The target is acyl carrier protein from Gammaproteobacteria, a small helical protein that carries growing acyl chains during fatty acid synthesis.

Target sequence: MNSYEQSYQQTLQQLKEKLIELFELEEAELVADARLYQDLDIDSIDTVDLMVELKKHIGKDLSPKLFKDARTIDDVVKIIVEI

The binder is a nanobody, numbered sequentially along its chain rather than by an antibody scheme.

Starting sequence: QVQLVESGGGLVQAGGSLRLSCAVSGRTGNFPTMGWFRQAPGKEREFVAGIALNGVTTYVADSAKGRFTISRDNAKNSVYLQMDSLKPEDTALYYCAASEAAGLYRAPEEGRYDYWGQGTQVTVSS

The two are predicted to dock like this:
Amino acid sequence: MNSYEQSYQQTLQQLKEKLIELFELEEAELVADARLYQDLDIDSIDTVDLMVELKKHIGKDLSPKLFKDARTIDDVVKIIVEI
Amino acid sequence: QVQLVESGGGLVQAGGSLRLSCAVSGRTGNFPTMGWFRQAPGKEREFVAGIALNGVTTYVADSAKGRFTISRDNAKNSVYLQMDSLKPEDTALYYCAASEAAGLYRAPEEGRYDYWGQGTQVTVSS
């Protein structure tokens, strides 16, 4: 598994853990192409809460403008790996 | 006010190389996404390459793979395009572009870029 794939999988796992913790979602719902709003009922306010919690563990600047085009779990993970 | 200024264009023979530079001013930090686009006469502008804030994650158009390398120096707030094995069909005006959004999976989409340079001409003679 290359460095990018390791970072992606680690970030995906961290994101899933926080989604379950914060929004009482089930792991089965948390597929990569799940849409944050349409499939998981996560709105922009929820996204801010999520990023605040993720920042505690990831230590990256997760400001909302970085994510303005993100629509799925996969999108969020790829963006976090890029910054 | 943010400005993007390209340089390094010129006339080169087929098979030659050029290195384009893009200097960013008017912003205190680095853009999360930087890209290069090009437009040949009579054609639509097309994506060439994009690079993420981390300086490692890149996305290169199929027409440029293996020949062009995008890089960035965040300390200098600059982005580069190394173009090797140039062909006459690479002749175009090359633009630097920047976005406040991350996500290289959408780097080819012109509409996501907030700032554009004036372009630098690359002409490849046979």
């Amino acid at each position: 598994m290359n460095s990018y794939e390791q970072s992606y999988q680690q970030t995906l796992q961290q994101l899933k853990e926080k989604l379950i913790e914060l929004f009482e979602l089930e792991e089965a719902e948390l597929v990569a192409d799940a849409r944050l709003y349409q499939d998981l009922d996560i709105d922009s306010i929820d996204t801010v809460d999520l990023m605040v919690e993720l920042k505690k563990h990831i230590g990256k600047d997760l400001s909302p403008k970085l994510f303005k085009d993100a629509r799925t779990i996969d999108d969020v993970v790829k963006i976090i790996v890029e910054i | 006010q943010v400005q993007l200024v390209e340089s390094g264009g010129g006339l080169v023979q087929a098979g030659g190389s050029l290195r384009l530079s893009c200097a960013v001013s008017g912003r205190t930090g680095n853009f999360p996404t930087m890209g290069w686009f090009r437009q040949a006469p009579g054609k639509e502008r097309e994506f060439v390459a994009g690079i993420a804030l981390n300086g490692v994650t890149t996305y290169v158009a199929d027409s440029a793979k293996g020949r062009f390398t995008i890089s960035r120096d965040n300390a200098k707030n600059s982005v580069y395009l190394q173009m090797d094995s140039l062909k006459p069909e690479d002749t175009a005006l090359y633009y630097c572009a920047a976005s406040e959004a991350a996500g290289l999976y959408r780097a080819p989409e012109e509409g996501r870029y907030d700032y554009w340079g004036q372009g630098t001409q690359v002409t490849v003679s046979s």

The site lies toward the target's C-terminus, where hydrophobic L66, I79 and I83 sit among charged residues such as K65, D69, D75, K78 and E82. The starting binder approaches it mainly through CDR2 and CDR3. All structures and changes in binding here are computed, and none is measured. Each trial is built on and compared with the best design so far, called the reference.

## Trial 1

A52G/L104Y greatly reduces predicted binding. In the reference, the binder's A52 (CDR2) and L104 (CDR3) both lie against the target's E82, which also hydrogen-bonds to the L104 backbone. The variant cannot be placed reliably. Losing a methyl group on one side of E82 and adding a ring on the other may unsettle the fit, but either swap could be responsible.

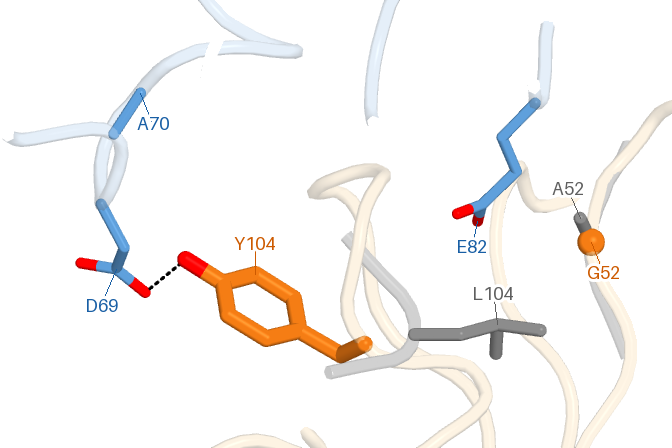
A52G/L104Y near the target's D69, A70 and E82, with old side chains in gray, new ones in orange and target residues in blue. The close-ups each come from a single predicted structure, whose polar contacts are dashed; a bond that most other predictions lack is treated as absent in the text.

## Trial 2

With L53Y/Y105D, predicted binding is improved. In CDR2, Y53 rests on the target's I83 as leucine did. In CDR3, Y105 lay against the target's D75 and K78, whereas D105 forms a salt bridge with K78, plausibly outweighing the like charge of nearby D75. The binder's T57 also gains contact with E82, while its N54 loses a hydrogen bond to the E82 backbone. Both swaps enter the reference.

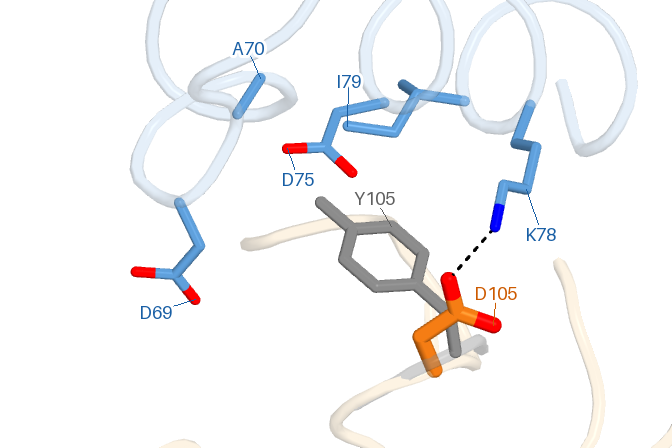
Y105D with the target's D69, A70, D75, K78 and I79.

## Trial 3

T57E/D105Y sharply reduces predicted binding, and no dependable pose emerges. Restoring tyrosine gives up the salt bridge to the target's K78, while the CDR2 swap puts a negative charge where T57 touched the acidic E82. The starting design docks with Y105, so repulsion from E57 may add to the damage.

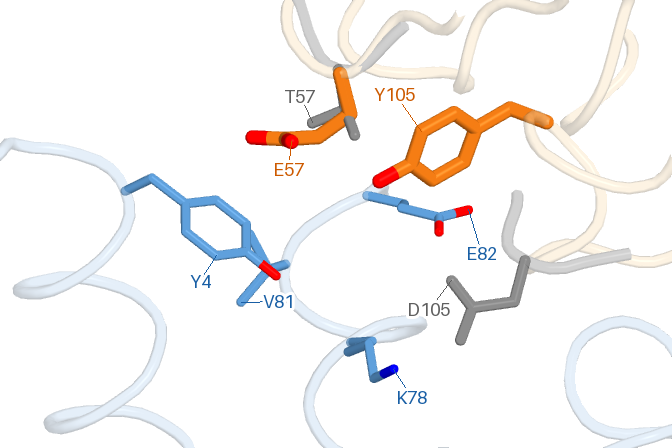
T57E/D105Y laid onto the reference pose, with the target's Y4, K78, V81 and E82.

## Trial 4

Y53N/D105T leaves predicted binding reduced. The binder's N53 gives up tyrosine's contact with the target's I83 and only grazes E82. Neutral T105 merely brushes K78, and the binder's N54 loses hydrogen bonds to the backbone of V81 and E82. Both loops loosen their hold, so the cost cannot be assigned to one swap.

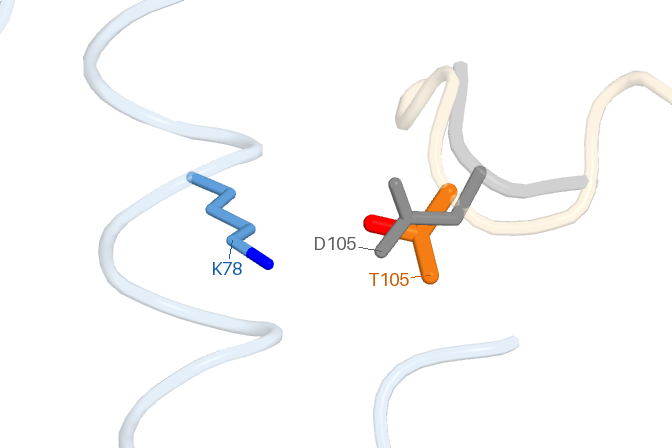
D105T beside the target's K78.

## Trial 5

D105G alone greatly reduces predicted binding, leaving the binder without a reliable placement. Glycine removes the carboxylate that paired with the target's K78 and may also make CDR3 more flexible. Relief from the like charge of the target's D75 evidently does not compensate.

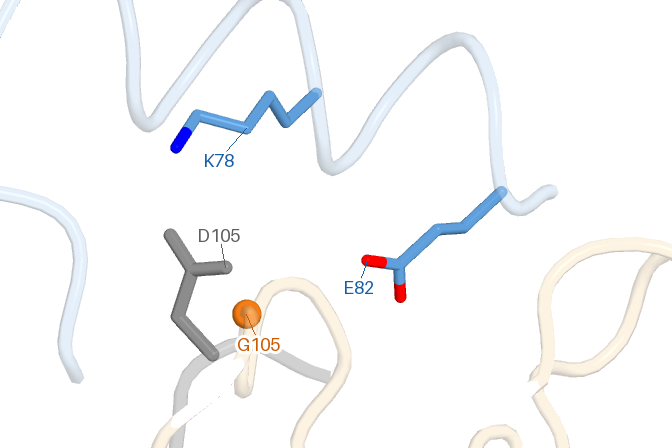
D105G laid onto the reference pose, with the target's K78 and E82.

## Trial 6

Y53L/R112K improves predicted binding. The restored L53 touches the target's I83 as tyrosine did, and K112 in CDR3 keeps the salt bridge that arginine made with the target's D69. These matching contacts do not explain the gain. The reference now differs from the start by Y105D/R112K.

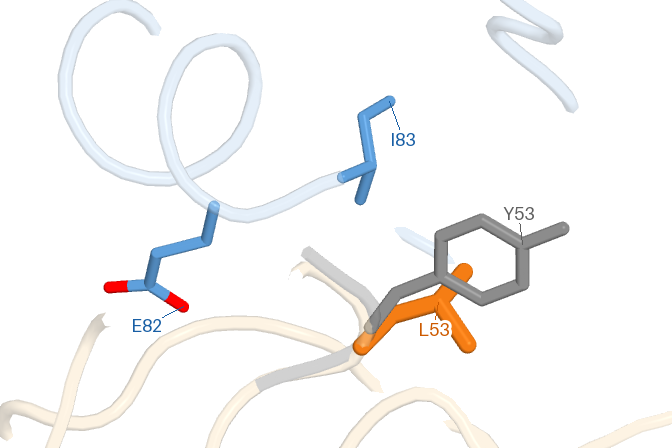
Y53L beside the target's E82 and I83.

## Trial 7

A102F gives improved predicted binding and joins the reference. In CDR3, A102 touched the target's L66 and I79 and shared a backbone hydrogen bond with L66. F102 instead lies across I79, E82 and I83, probably covering hydrophobic surface that a methyl group cannot reach.

The pose shifts with it. The binder's N54 gains contact with I83 and its T57 with Y4, while L53 eases off I83. In CDR1, P32 leaves the target's L66, and R27 moves away from the like-charged K65.

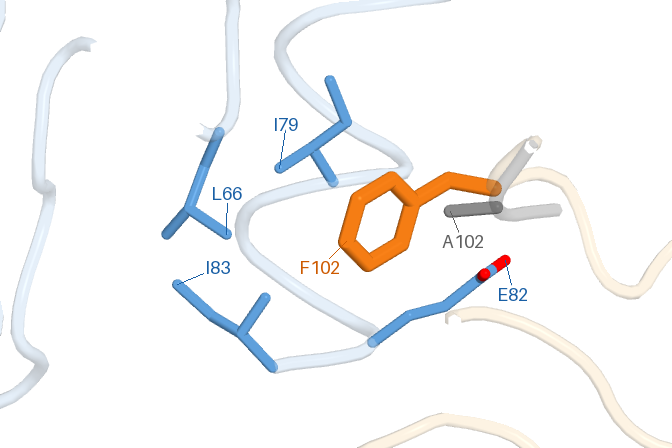
A102F with the target's L66, I79, E82 and I83, the old binder laid onto the new pose.

## Trial 8

Predicted binding is greatly reduced by F102A/G103F. The pose moves back toward the earlier arrangement, with the binder's A102 again bonded to the target's L66 backbone. F103 only skims D69 and E82, and the backbone hydrogen bonds from binder positions 103 and 104 to E82 both disappear. A ring placed one residue along does not stand in for F102.

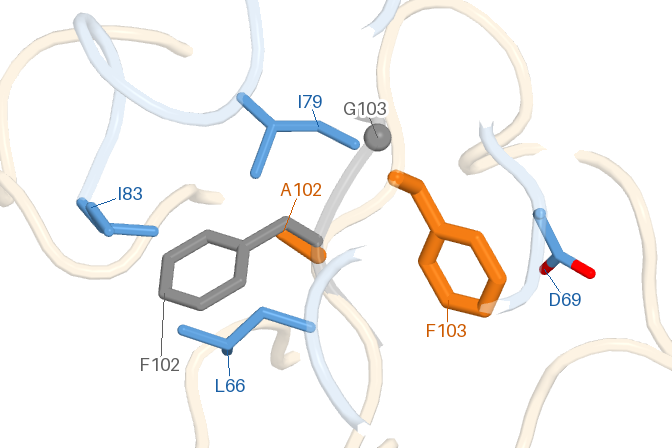
F102A/G103F with the target's L66, D69, I79 and I83, the old binder laid onto the new pose.

## Trial 9

A52G/F102Y brings a large reduction in predicted binding. The binder's Y102 covers the target's I79, E82 and I83 as phenylalanine did, while G52 keeps only a faint contact with E82. CDR2 even gains hydrogen bonds to the backbone of V81, E82 and I83, so the contacts give no clear explanation. The missing methyl group or a hydroxyl on a hydrophobic patch could each be costly.

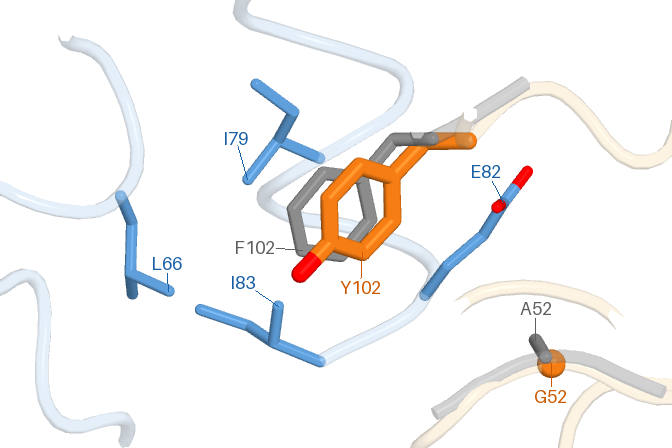
A52G/F102Y with the target's L66, I79, E82 and I83.

## Trial 10

N54I/L104P cuts predicted binding sharply and yields no trustworthy pose. The binder's N54 hydrogen-bonds to the backbone of the target's V81 and E82, which an isoleucine side chain cannot do. Proline lacks the backbone NH that L104 can offer E82. Either swap could therefore undermine the polar contacts at the end of this target helix.

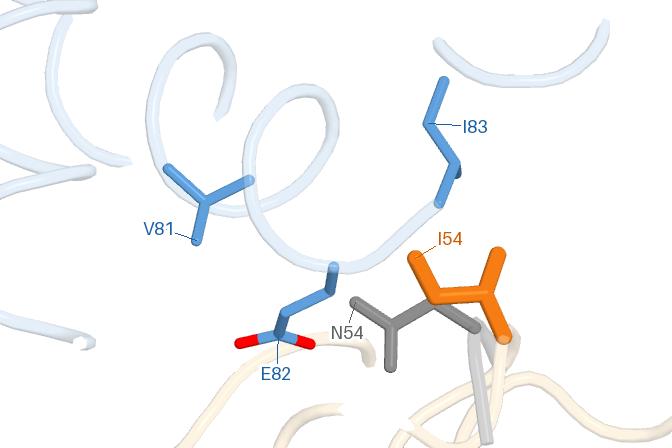
N54I laid onto the reference pose, with the target's V81, E82 and I83.

## Trial 11

With F102L alone, predicted binding is greatly reduced. The binder's L102 still touches the target's I79 and E82 but no longer reaches I83. The pose shifts, and the binder's N54 loses a hydrogen bond to the E82 backbone. Hydrophobicity alone seems insufficient here, and the reach and flat face of the ring probably matter.

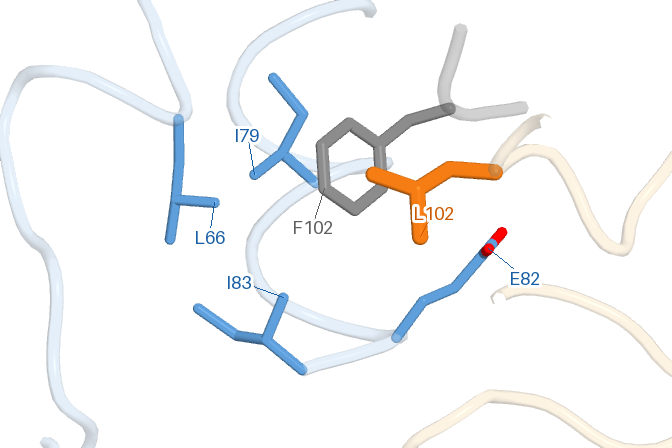
F102L with the target's L66, I79, E82 and I83.

## Trial 12

T57L/D105N reduces predicted binding. The binder's L57 keeps threonine's contact with the target's Y4 and adds V81, but N105 makes only slight contact with K78. Asparagine is close to aspartate in shape and lacks its charge, so the lost salt bridge is the likelier cause, although L57 is not tested separately.

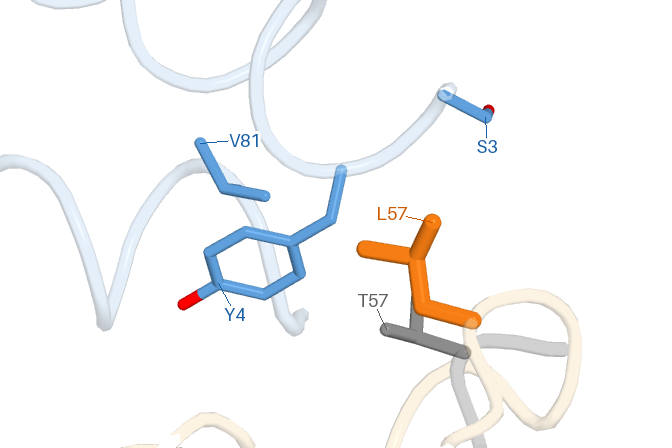
T57L with the target's S3, Y4 and V81.

## Trial 13

Under F102A/G103H, predicted binding is heavily reduced, and the placement becomes uncertain. Alanine removes the ring that spanned the target's I79, E82 and I83. Histidine adds bulk where the binder's G103 backbone bonds to E82, which may compound that loss.

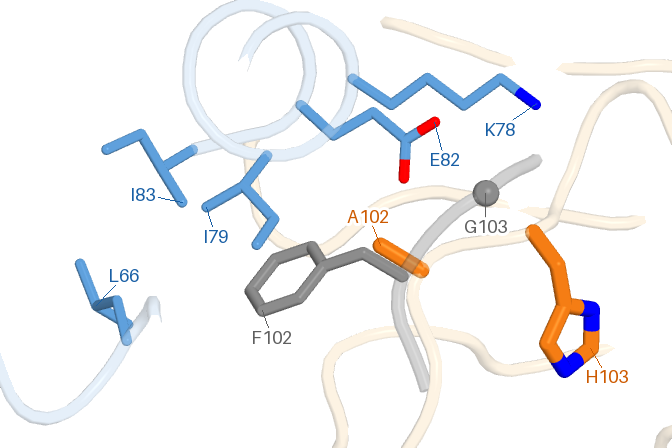
F102A/G103H laid onto the reference pose, with the target's L66, K78, I79, E82 and I83.

## Trial 14

T57D/L104T greatly reduces predicted binding, with no convincing pose. The binder's T57 rested on the target's Y4, and aspartate there brings negative charge near E82, as glutamate did in trial 3. The branched T104 might also distort the backbone that bonds to E82. The two effects cannot be separated.

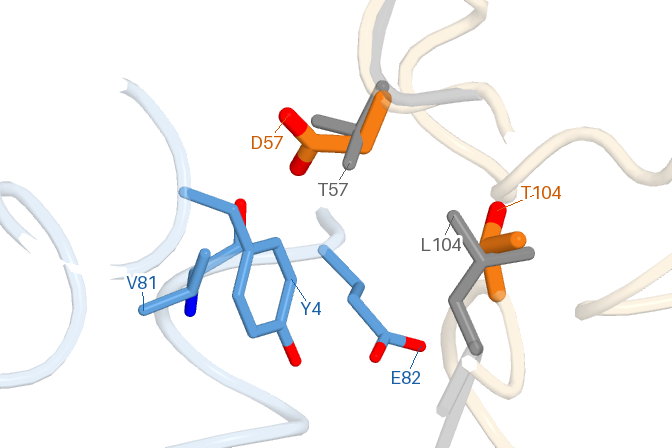
T57D/L104T laid onto the reference pose, with the target's Y4, V81 and E82.

## Trial 15

G103Y/D105W produces a steep reduction in predicted binding, and the model settles on no reliable complex. The binder's G103 held the target's E82 through its backbone, and D105 paired with K78. The large rings may crowd this part of CDR3, and tryptophan cannot replace the charge.

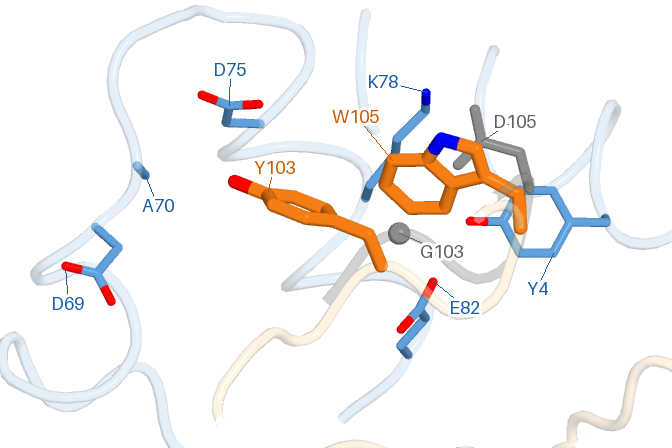
G103Y/D105W with the target's Y4, D69, A70, D75, K78 and E82.

## Trial 16

D105F by itself greatly reduces predicted binding. The binder's F105 still lies against the target's K78, but the salt bridge is gone. Together with D105G, this suggests that the position needs a charge partner for the lysine, and that simply touching it is a poor substitute.

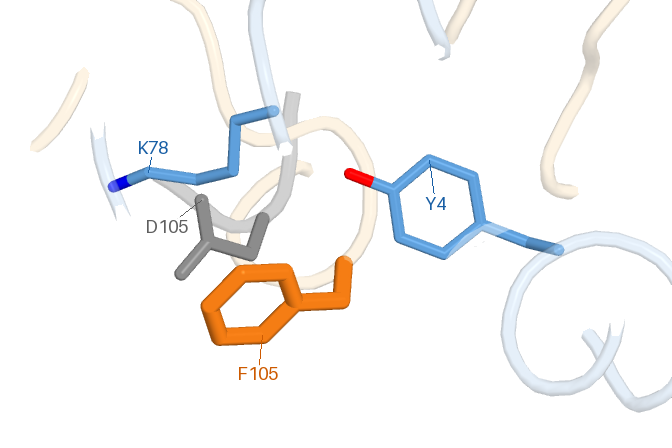
D105F with the target's Y4 and K78.

## Trial 17

For G103S/L104H, predicted binding is much reduced and no pose can be trusted. Both original binder residues hydrogen-bond to the target's E82 through their backbones. Serine and histidine could make the same bonds in principle, so the cause may be a change in loop shape from either swap.

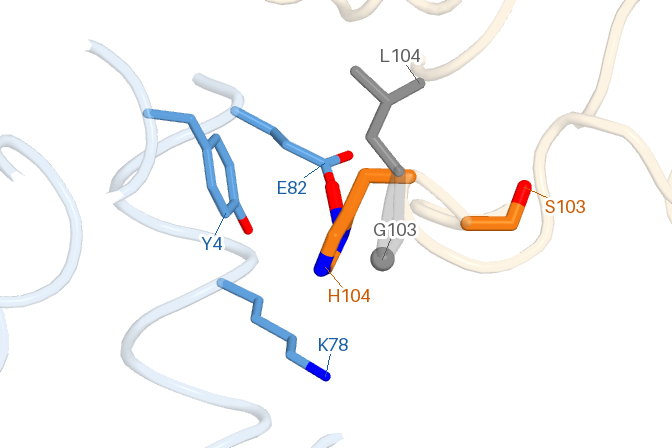
G103S/L104H with the target's Y4, K78 and E82.

## Trial 18

L53Y/G103N reduces predicted binding. The binder's Y53 sits against the target's I83, which L53 only brushed, and N103 keeps the backbone hydrogen bond to E82. The contacts do not account for the decline, but they show that position 103 can carry a side chain without losing that bond.

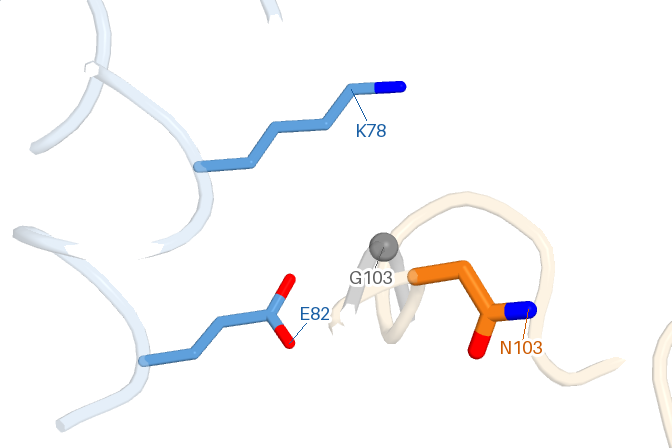
G103N with the target's K78 and E82.

## Trial 19

N54L/Y59L strongly reduces predicted binding and leaves the docking unresolved. Like isoleucine, L54 cannot make asparagine's side-chain hydrogen bonds to the backbone of the target's V81 and E82. The other CDR2 swap removes the ring that rested on the target's M1, so both may contribute.

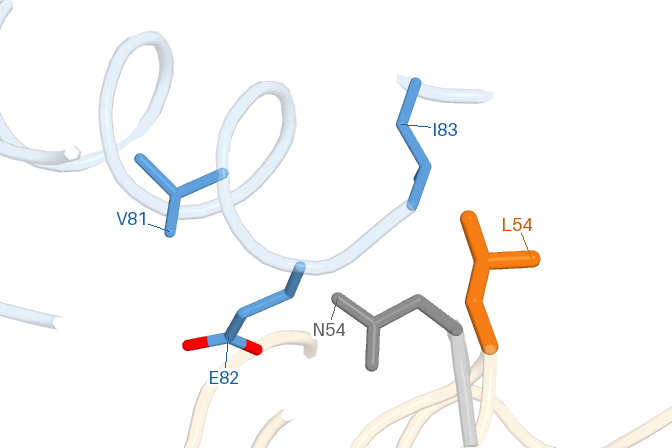
N54L laid onto the reference pose, with the target's V81, E82 and I83.

## What the target wants

The best design is the reference from trial 7, carrying A102F/Y105D/R112K. Its predicted binding is greatly improved over the start, and its interface is modelled with confidence.

Final sequence: QVQLVESGGGLVQAGGSLRLSCAVSGRTGNFPTMGWFRQAPGKEREFVAGIALNGVTTYVADSAKGRFTISRDNAKNSVYLQMDSLKPEDTALYYCAASEAFGLDRAPEEGKYDYWGQGTQVTVSS

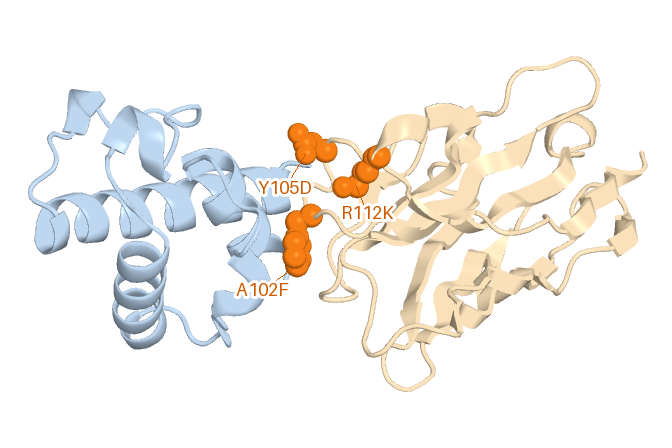
The final complex, with the target in pale blue, the binder in pale orange and the side chains changed from the start as orange spheres.

The predictions favor a binder that surrounds the target's E82, with a hydrophobic contact on one side and a salt bridge on the other. The clearest preferences, supported by single swaps, are in CDR3. Binder position 102 favors phenylalanine, which spans the target's I79, E82 and I83 where alanine and leucine fall short. Position 105 favors aspartate opposite the target's K78, and neither glycine nor phenylalanine substitutes for it.

The target's E82 is held by the backbones of the binder's G103 and L104, the methyl group of A52, and N54, whose amide bonds to the backbone of V81 and E82. Every variant that alters these binder positions has reduced predicted binding, though always with a second swap present, so their individual weights are uncertain. At the edge, the binder's T57 and Y59 rest on the target's Y4 and M1. L53 and K112 are retained, but neither is a main contact in the final interface.

On this evidence, the predictions favor keeping the CDR3 backbone around E82 undisturbed, and avoiding glycine at binder position 52, aliphatic residues at 54, acids at 57, bulk at 103 and neutral residues at 105.